Engineer: The target is a bacterial TfoX N-terminal domain-containing protein: MADDSFKNYVLDQLSTLPELRAKAMFGGVGLYQGARFFGILFAGRLYFKVSDNSRAAYVAHGMTPFTYTRGERTMTMSYYEVPVAVLDNREELIVWATQAIQAASTSAAKTPAKRPSRSASRRSRKG

The starting binder is a nanobody: QVQLVESGGGLVQAGGSLRLSCAASGFTFPIRAAHWYRQAPGKEREWVAAINVRSGYTHYADSVKGRFTISRDNAKNTVYLQMNSLKPEDTAVYYCNVRSYSSSGEIETYWGQGTQVTVSA

In silico complex, binder last:
């Protein structure tokens, strides 16, 4: 319920992206352009897929990757938190989102976040 | 019943102009964004332009930037595409695509039937 207003804000900020889709996922929302998984909404934060080329900009803003826990292990995804200054600037946000979509396309050989081996419900990992 | 009606297509000589319209009706929730796409024979559908209908923020494909202008008239619930300096490669069926958000924030999208634009050399 608290995430609905943030979700709506982010979707409005991204509204000029072609083929934008939002899908519920465990604990959050996955953002797609067509079939490309480029973003995550989780716990009131926005994360974008990074490439080797785009990571430096996120790190320069002090941003860190999305992580989640399976048992006692911490899993890290190549999605970094979007700085609030970028999120609130539509022009800049669209640039960063476009780079994230491109990063999701060029890493298409990488496993999507919803593969069974990463799901706690399909394969238990020692907590 | 949600309806999107495109109009304004036709035959025009290279260098000419056309204005496309997309009139929307029957939406349960407010329209949030409108997009134009086009599809030339034998090609994949291509995104052209978008507008956030509340803020007026616009975004264009590189191939049309500077020549095409997307706009809207909130009172008429209509979105426009002004196409200037038309080239033969702009020949395509142009489709209106409209996004509405449900109360839970689910994205609902709707397509028009398309309007033909033909640009002769």
């Amino acid at each position: 319920m608290a995430d609905d207003s943030f979700k709506n804000y982010v979707l409005d900020q991204l509204s000029t992206l072609p083929e934008l889709r939002a899908k519920a996922m465990f604990g959050g929302v996955g953002l797609y352009q067509g079939a490309r998984f480029f973003g995550i909404l989780f716990a009131g934060r926005l994360y974008f897929k990074v490439s080797d080329n785009s990571r430096a900009a996120y790190v320069a803003h002090g941003m860190t990757p999305f992580t989640y826990t399976r048992g006692e292990r911490t899993m890290t995804m190549s999605y970094y938190e979007v700085p609030v200054a970028v999120l609130d600037n539509r022009e800049e946000l669209i640039v960063w989102a476009t780079q994230a979509i491109q990063a999701a396309s060029t890493s298409a050989a990488k496993t999507p976040a919803k593969r069974p081996s990463r799901s706690a419900s399909r394969r238990s990992r020692k907590g | 019943q949600v309806q999107l009606v495109e109009s304004g297509g036709g035959l025009v000589q290279a260098g000419g102009s056309l204005r496309l319209s997309c009139a929307a009706s029957g939406f349960t929730f407010p329209i949030r964004a409108a997009h134009w796409y086009r599809q030339a024979p034998g090609k994949e559908r291509e995104w052209v332009a978008a507008i956030n209908v509340r803020s007026g923020y616009t975004h264009y494909a590189d191939s049309v930037k500077g020549r095409f202008t997307i706009s809207r008239d909130n009172a008429k619930n209509t979105v426009y595409l002004q196409m200037n300096s038309l080239k033969p490669e702009d020949t395509a069926v142009y489709y209106c695509n409209v996004r509405s958000y449900s109360s839970s924030g689910e994205i609902e999208t709707y397509w028009g039937q398309g309007t033909q634009v033909t640009v002769s050399a």

Where do they meet?

Analyst: Around the target's S15–E19 loop, the helix before it, the L20–A22 strand, and helical R90, E91 and I94. Numbering is sequential along each chain, without an antibody scheme. All structures and outcomes here are computed, so experiments might disagree. Each step builds on the reference, the best design so far.

Engineer: Take H59→F/G105→L. Binder H59 rests against target T16, while G105 in CDR3 grazes target K7, N8 and L11. Does this weaken binding?

Analyst: Yes, predicted binding is far weaker. No reliable pose emerges, and neither replacement can be blamed alone.

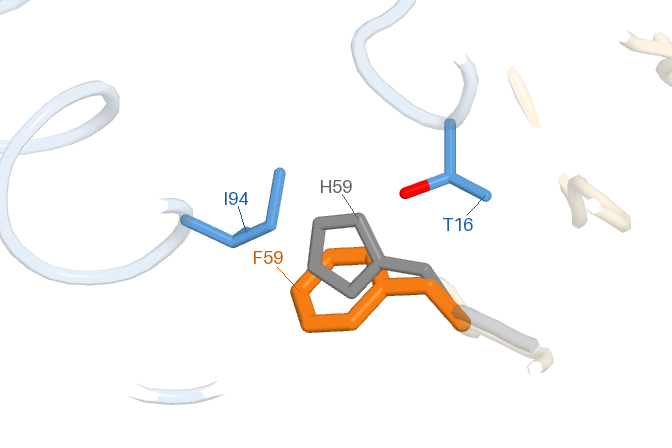
H59→F overlaid on the reference pose near target T16 and I94, with the old side chain gray, the new one orange and target residues blue. In every panel, a dashed line is a polar contact in that particular model; the text counts only contacts that most of the models share.

Engineer: Is Y57→L/G105→S bad news? Binder Y57 in CDR2 lies against target T16, R90 and E91, and G105 skims the first helix.

Analyst: Yes, very bad news for predicted binding, with no dependable placement. Leucine may not span what the tyrosine ring covers, though serine could also contribute.

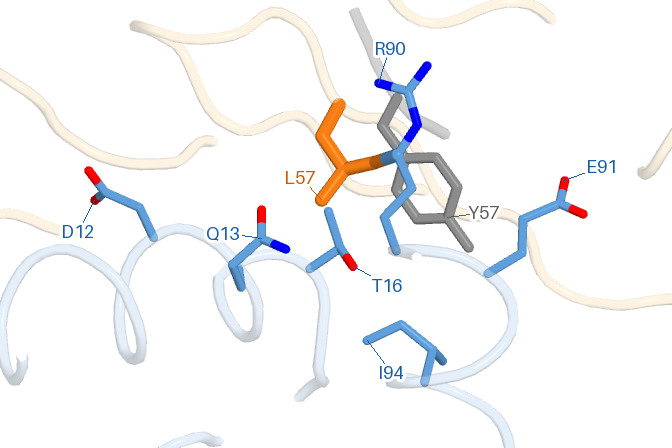
Y57→L beside target T16, R90, E91 and I94.

Engineer: H35→W/G105→S pairs that serine with a CDR1 replacement. Binder H35 hydrogen-bonds to the target's S15 backbone and touches T16. Does this outperform the reference?

Analyst: No, it is predicted to underperform badly, and its pose is uncertain. Tryptophan may be too bulky to preserve histidine's bond, but its effect isn't isolated.

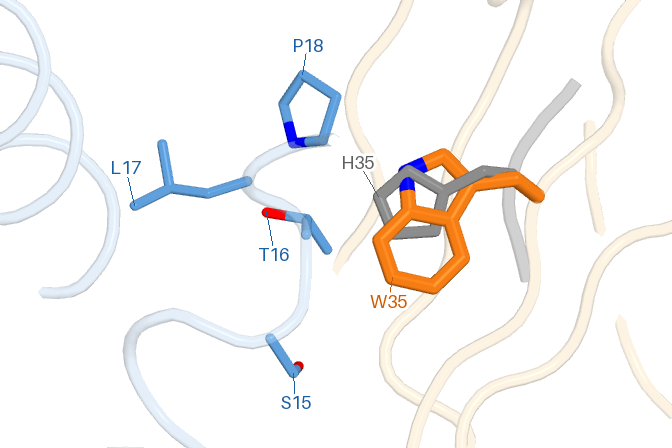
H35→W beside target S15, T16, L17 and P18.

Engineer: A50→I/H59→S changes two CDR2 residues that touch target T16. Is the binder weaker?

Analyst: Yes, much weaker in the prediction, without a trustworthy pose. Isoleucine could crowd T16, or the short serine could leave it less covered.

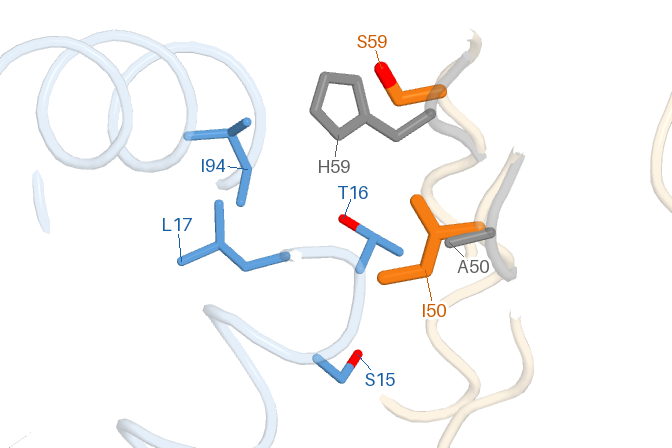
A50→I/H59→S overlaid on the reference pose near target T16 and I94.

Engineer: Binder N52 hydrogen-bonds to target D12, including its backbone, and to S15, while Y57 meets T16, R90 and E91. Is N52→L/Y57→F bad news?

Analyst: Yes, modelled binding suffers greatly, and no clear pose forms. Leucine's side chain cannot make asparagine's hydrogen bonds, a plausible cause, although tyrosine's hydroxyl disappears too.

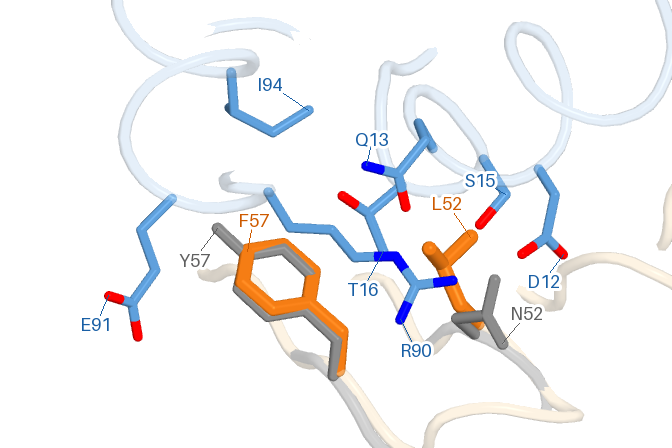
N52→L/Y57→F overlaid on the reference pose near target D12, S15, R90 and E91.

Engineer: Binder T109 in CDR3 has no consistent target contact. Does T109→D outperform the reference?

Analyst: Yes, it is predicted to, and it becomes the reference. D109 makes no lasting contact either, and binder R99 stops resting against target L20. The contacts don't explain the gain.

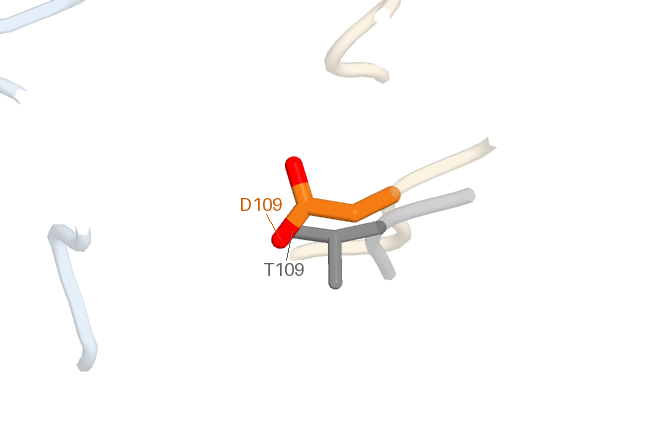
T109→D, with no target residue close enough to draw.

Engineer: Consider Y57→R/R99→K. Binder Y57 touches target T16, R90, E91 and I94, and R99 hydrogen-bonds to the S15 and L17 backbone. Is binding weaker?

Analyst: Yes, far weaker as computed, with no credible placement. Arginine at 57 might repel target R90, and lysine may not bridge backbone groups as R99's branched tip does.

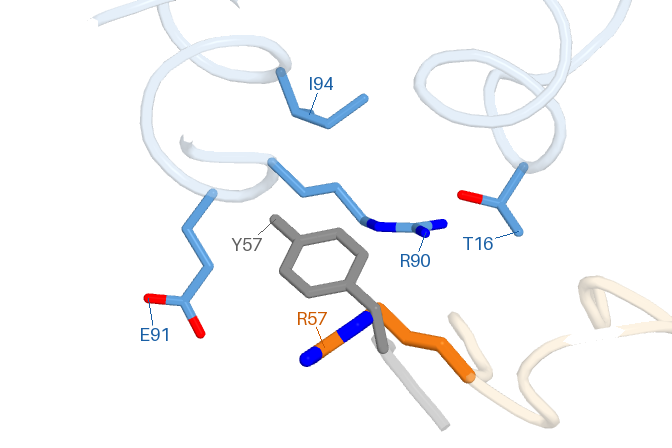
Y57→R beside target T16, R90, E91 and I94.

Engineer: Is G105→L/I107→Q bad news? Binder G105 brushes target K7, N8 and L11, while I107 sits against L11, L20 and R21.

Analyst: No, it's good news for predicted binding, and both replacements carry forward. L105 reaches target K7, A24 and V29, while Q107 touches R21 and hydrogen-bonds to the A22 backbone. Binder R99 and Y101 gain bonds to the target's L20 backbone, though R99 loses those to S15 and L17 and nears the like-charged R21. Leucine may fill space that glycine leaves empty, but the pair shares the credit.

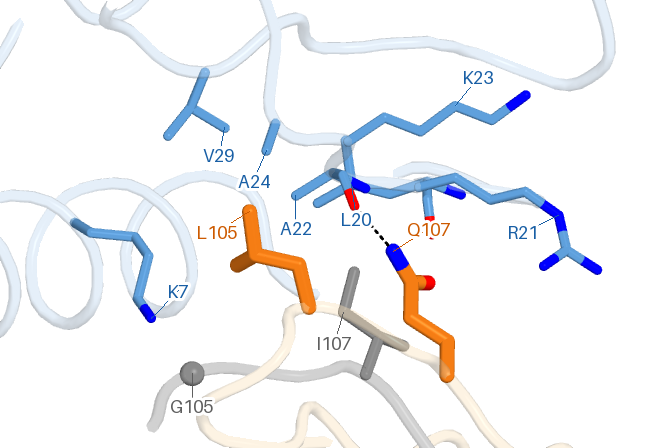
G105→L/I107→Q among target K7, R21, A22, A24 and V29.

Engineer: H35→I/Q107→E replaces the binder residues bonded to the target backbone at S15 and A22. Does it outperform the reference?

Analyst: No, it falls far behind in the prediction, with its pose unresolved. Isoleucine cannot supply histidine's bond. Glutamate might suit target R21's charge, but it lacks glutamine's hydrogen-bond donor, so either loss could matter.

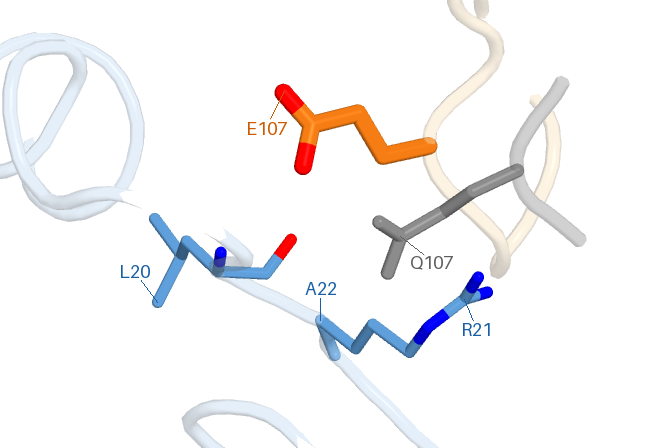
Q107→E overlaid on the reference pose near target L20, R21 and A22.

Engineer: Binder I51 only grazes target T16, and L105 contacts K7, A24 and V29. Does I51→N/L105→F weaken binding?

Analyst: Yes, it is expected to be far weaker. N51 still grazes T16, while F105 meets K7 and L11 and loses A24 and V29. The ring may fit poorly, or a polar residue at the usually inward-facing position 51 may unsettle CDR2.

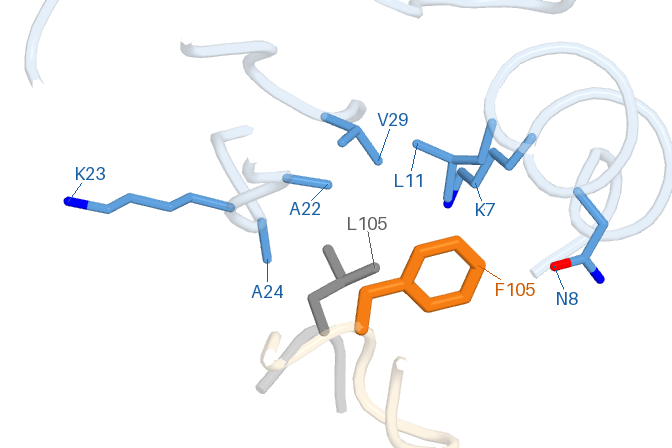
L105→F among target K7, L11, A24 and V29.

Engineer: Binder R32 in CDR1 makes only glancing contact with target N8, D12 and S15. Is R32→F bad news?

Analyst: Yes, predicted binding worsens. F32 holds no steady contact. Losing a positive charge near the acidic D12 probably matters, since charges attract even without close packing.

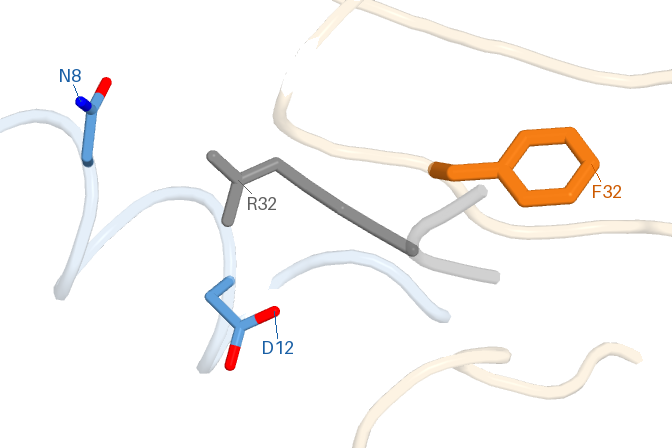
R32→F near target N8 and D12.

Engineer: Now Y101→F/Q107→I. Binder Y101 touches target L11 and bonds to the L20 backbone, while Q107 touches R21 and bonds to the A22 backbone. Does this outperform the reference?

Analyst: Yes, it does in the prediction, and both replacements stay. The pose shifts, with F101 against target L11 and D12, and I107 against L11, L20 and R21. Binder H35 gains target L17, Y37 gains P18, and R99 trades its L20 backbone bond for one to S15, while Y57 and H59 leave T16. Nonpolar cover around L11 may outweigh the lost hydrogen bonds, though neither replacement is isolated.

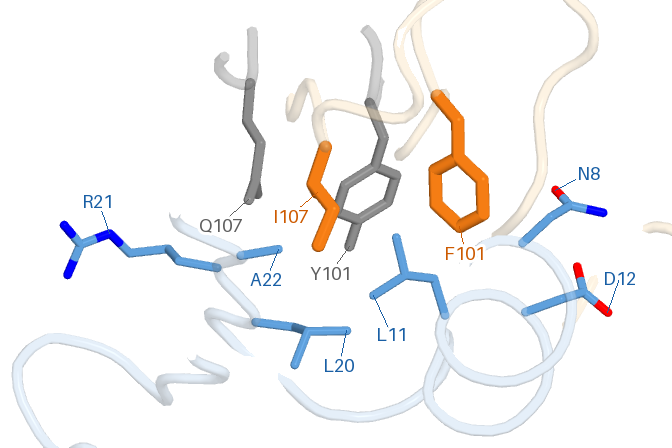
Y101→F/Q107→I among target L11, D12, L20 and R21.

Engineer: Binder S102 has no regular contact, while L105 now lies against target D4, K7 and N8, with a backbone hydrogen bond to K7. Does S102→T/L105→G make a weaker binder?

Analyst: Yes, weaker as modelled. T102 hardly reaches N8, and G105 only skims the helix. Binder Y57 regains target T16, but H35 loses L17, and R32 loses the hydrogen bond to N8 and salt bridge with D12 that it makes in the reference. Removing leucine plausibly loosens the hold on this helix, though threonine may contribute.

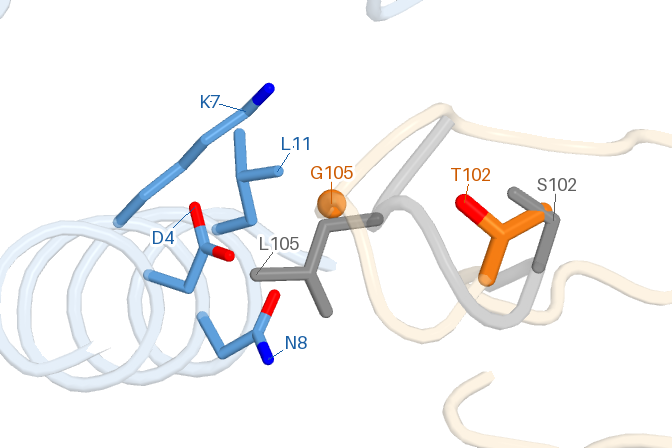
S102→T/L105→G beside target D4, K7, N8 and L11.

Engineer: Binder A50 sits against target T16. Is A50→S bad news?

Analyst: Yes, for computed binding it is. S50 keeps that contact and adds a bond to the T16 backbone, while binder Y57 regains T16 and R99 its L20 bond. However, binder H35 loses its S15 bond and L17 contact, and Y37 loses P18. The hydroxyl seems to reseat the target loop at a net cost.

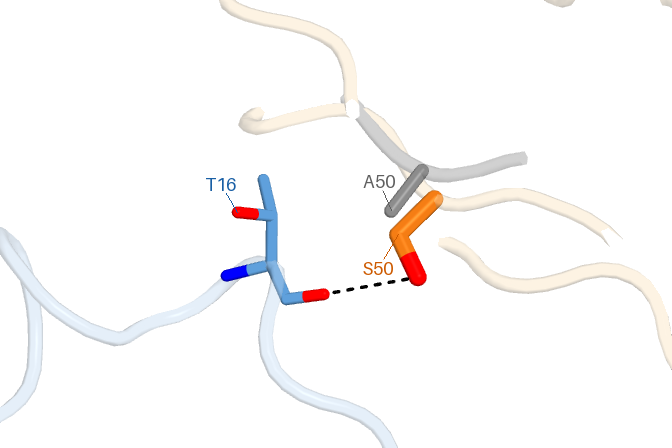
A50→S beside target T16.

Engineer: Binder I107 contacts target L11, L20 and R21. Does I107→F outperform the reference?

Analyst: No, it is predicted to underperform. The pose shifts and F107 keeps only R21. Binder H59 regains target T16 and R99 its L20 bond, but R32 loses its bond to N8, H35 loses L17, and Y37 loses P18. The rigid ring probably cannot settle between the target's leucines as isoleucine does.

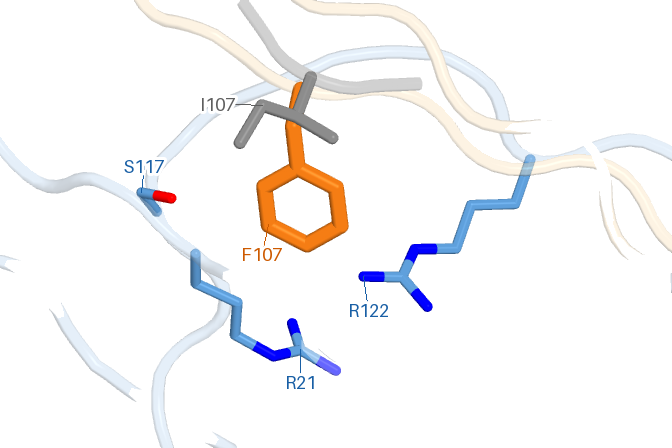
I107→F near target R21, S117 and R122, with the reference binder overlaid on the new pose.

Engineer: Which design is best overall?

Analyst: The one carrying Y101→F/G105→L/T109→D, with position 107 back to isoleucine. It is predicted to bind far better than the start, with a confidently modelled interface: QVQLVESGGGLVQAGGSLRLSCAASGFTFPIRAAHWYRQAPGKEREWVAAINVRSGYTHYADSVKGRFTISRDNAKNTVYLQMNSLKPEDTAVYYCNVRSFSSSLEIEDYWGQGTQVTVSA

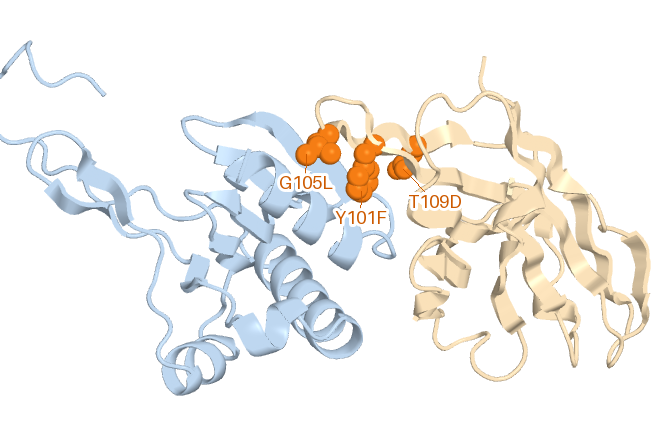
The final complex, with the target pale blue, the binder pale orange and side chains that differ from the start as orange spheres.

Engineer: What does this target want from a binder?

Analyst: The predictions favor nonpolar CDR3 side chains against the target's first helix and strand: F101, L105 and I107. They favor keeping H35, N52 and R99 as hydrogen-bond partners from target D12 to L17, and positive R32 near D12. Small binder A33 and A50 sit against the loop, aromatic Y37 and W47 meet target P18, and Y57 and H59 cover the helix around I94. Binder D109 is favored for unclear reasons.

They disfavor phenylalanine at binder 32 or 107 and serine at 50. Replacing H35, I51, N52, Y57, H59 or R99 also looks risky, as does exchanging L105 for glycine or phenylalanine, though that evidence comes only from paired replacements.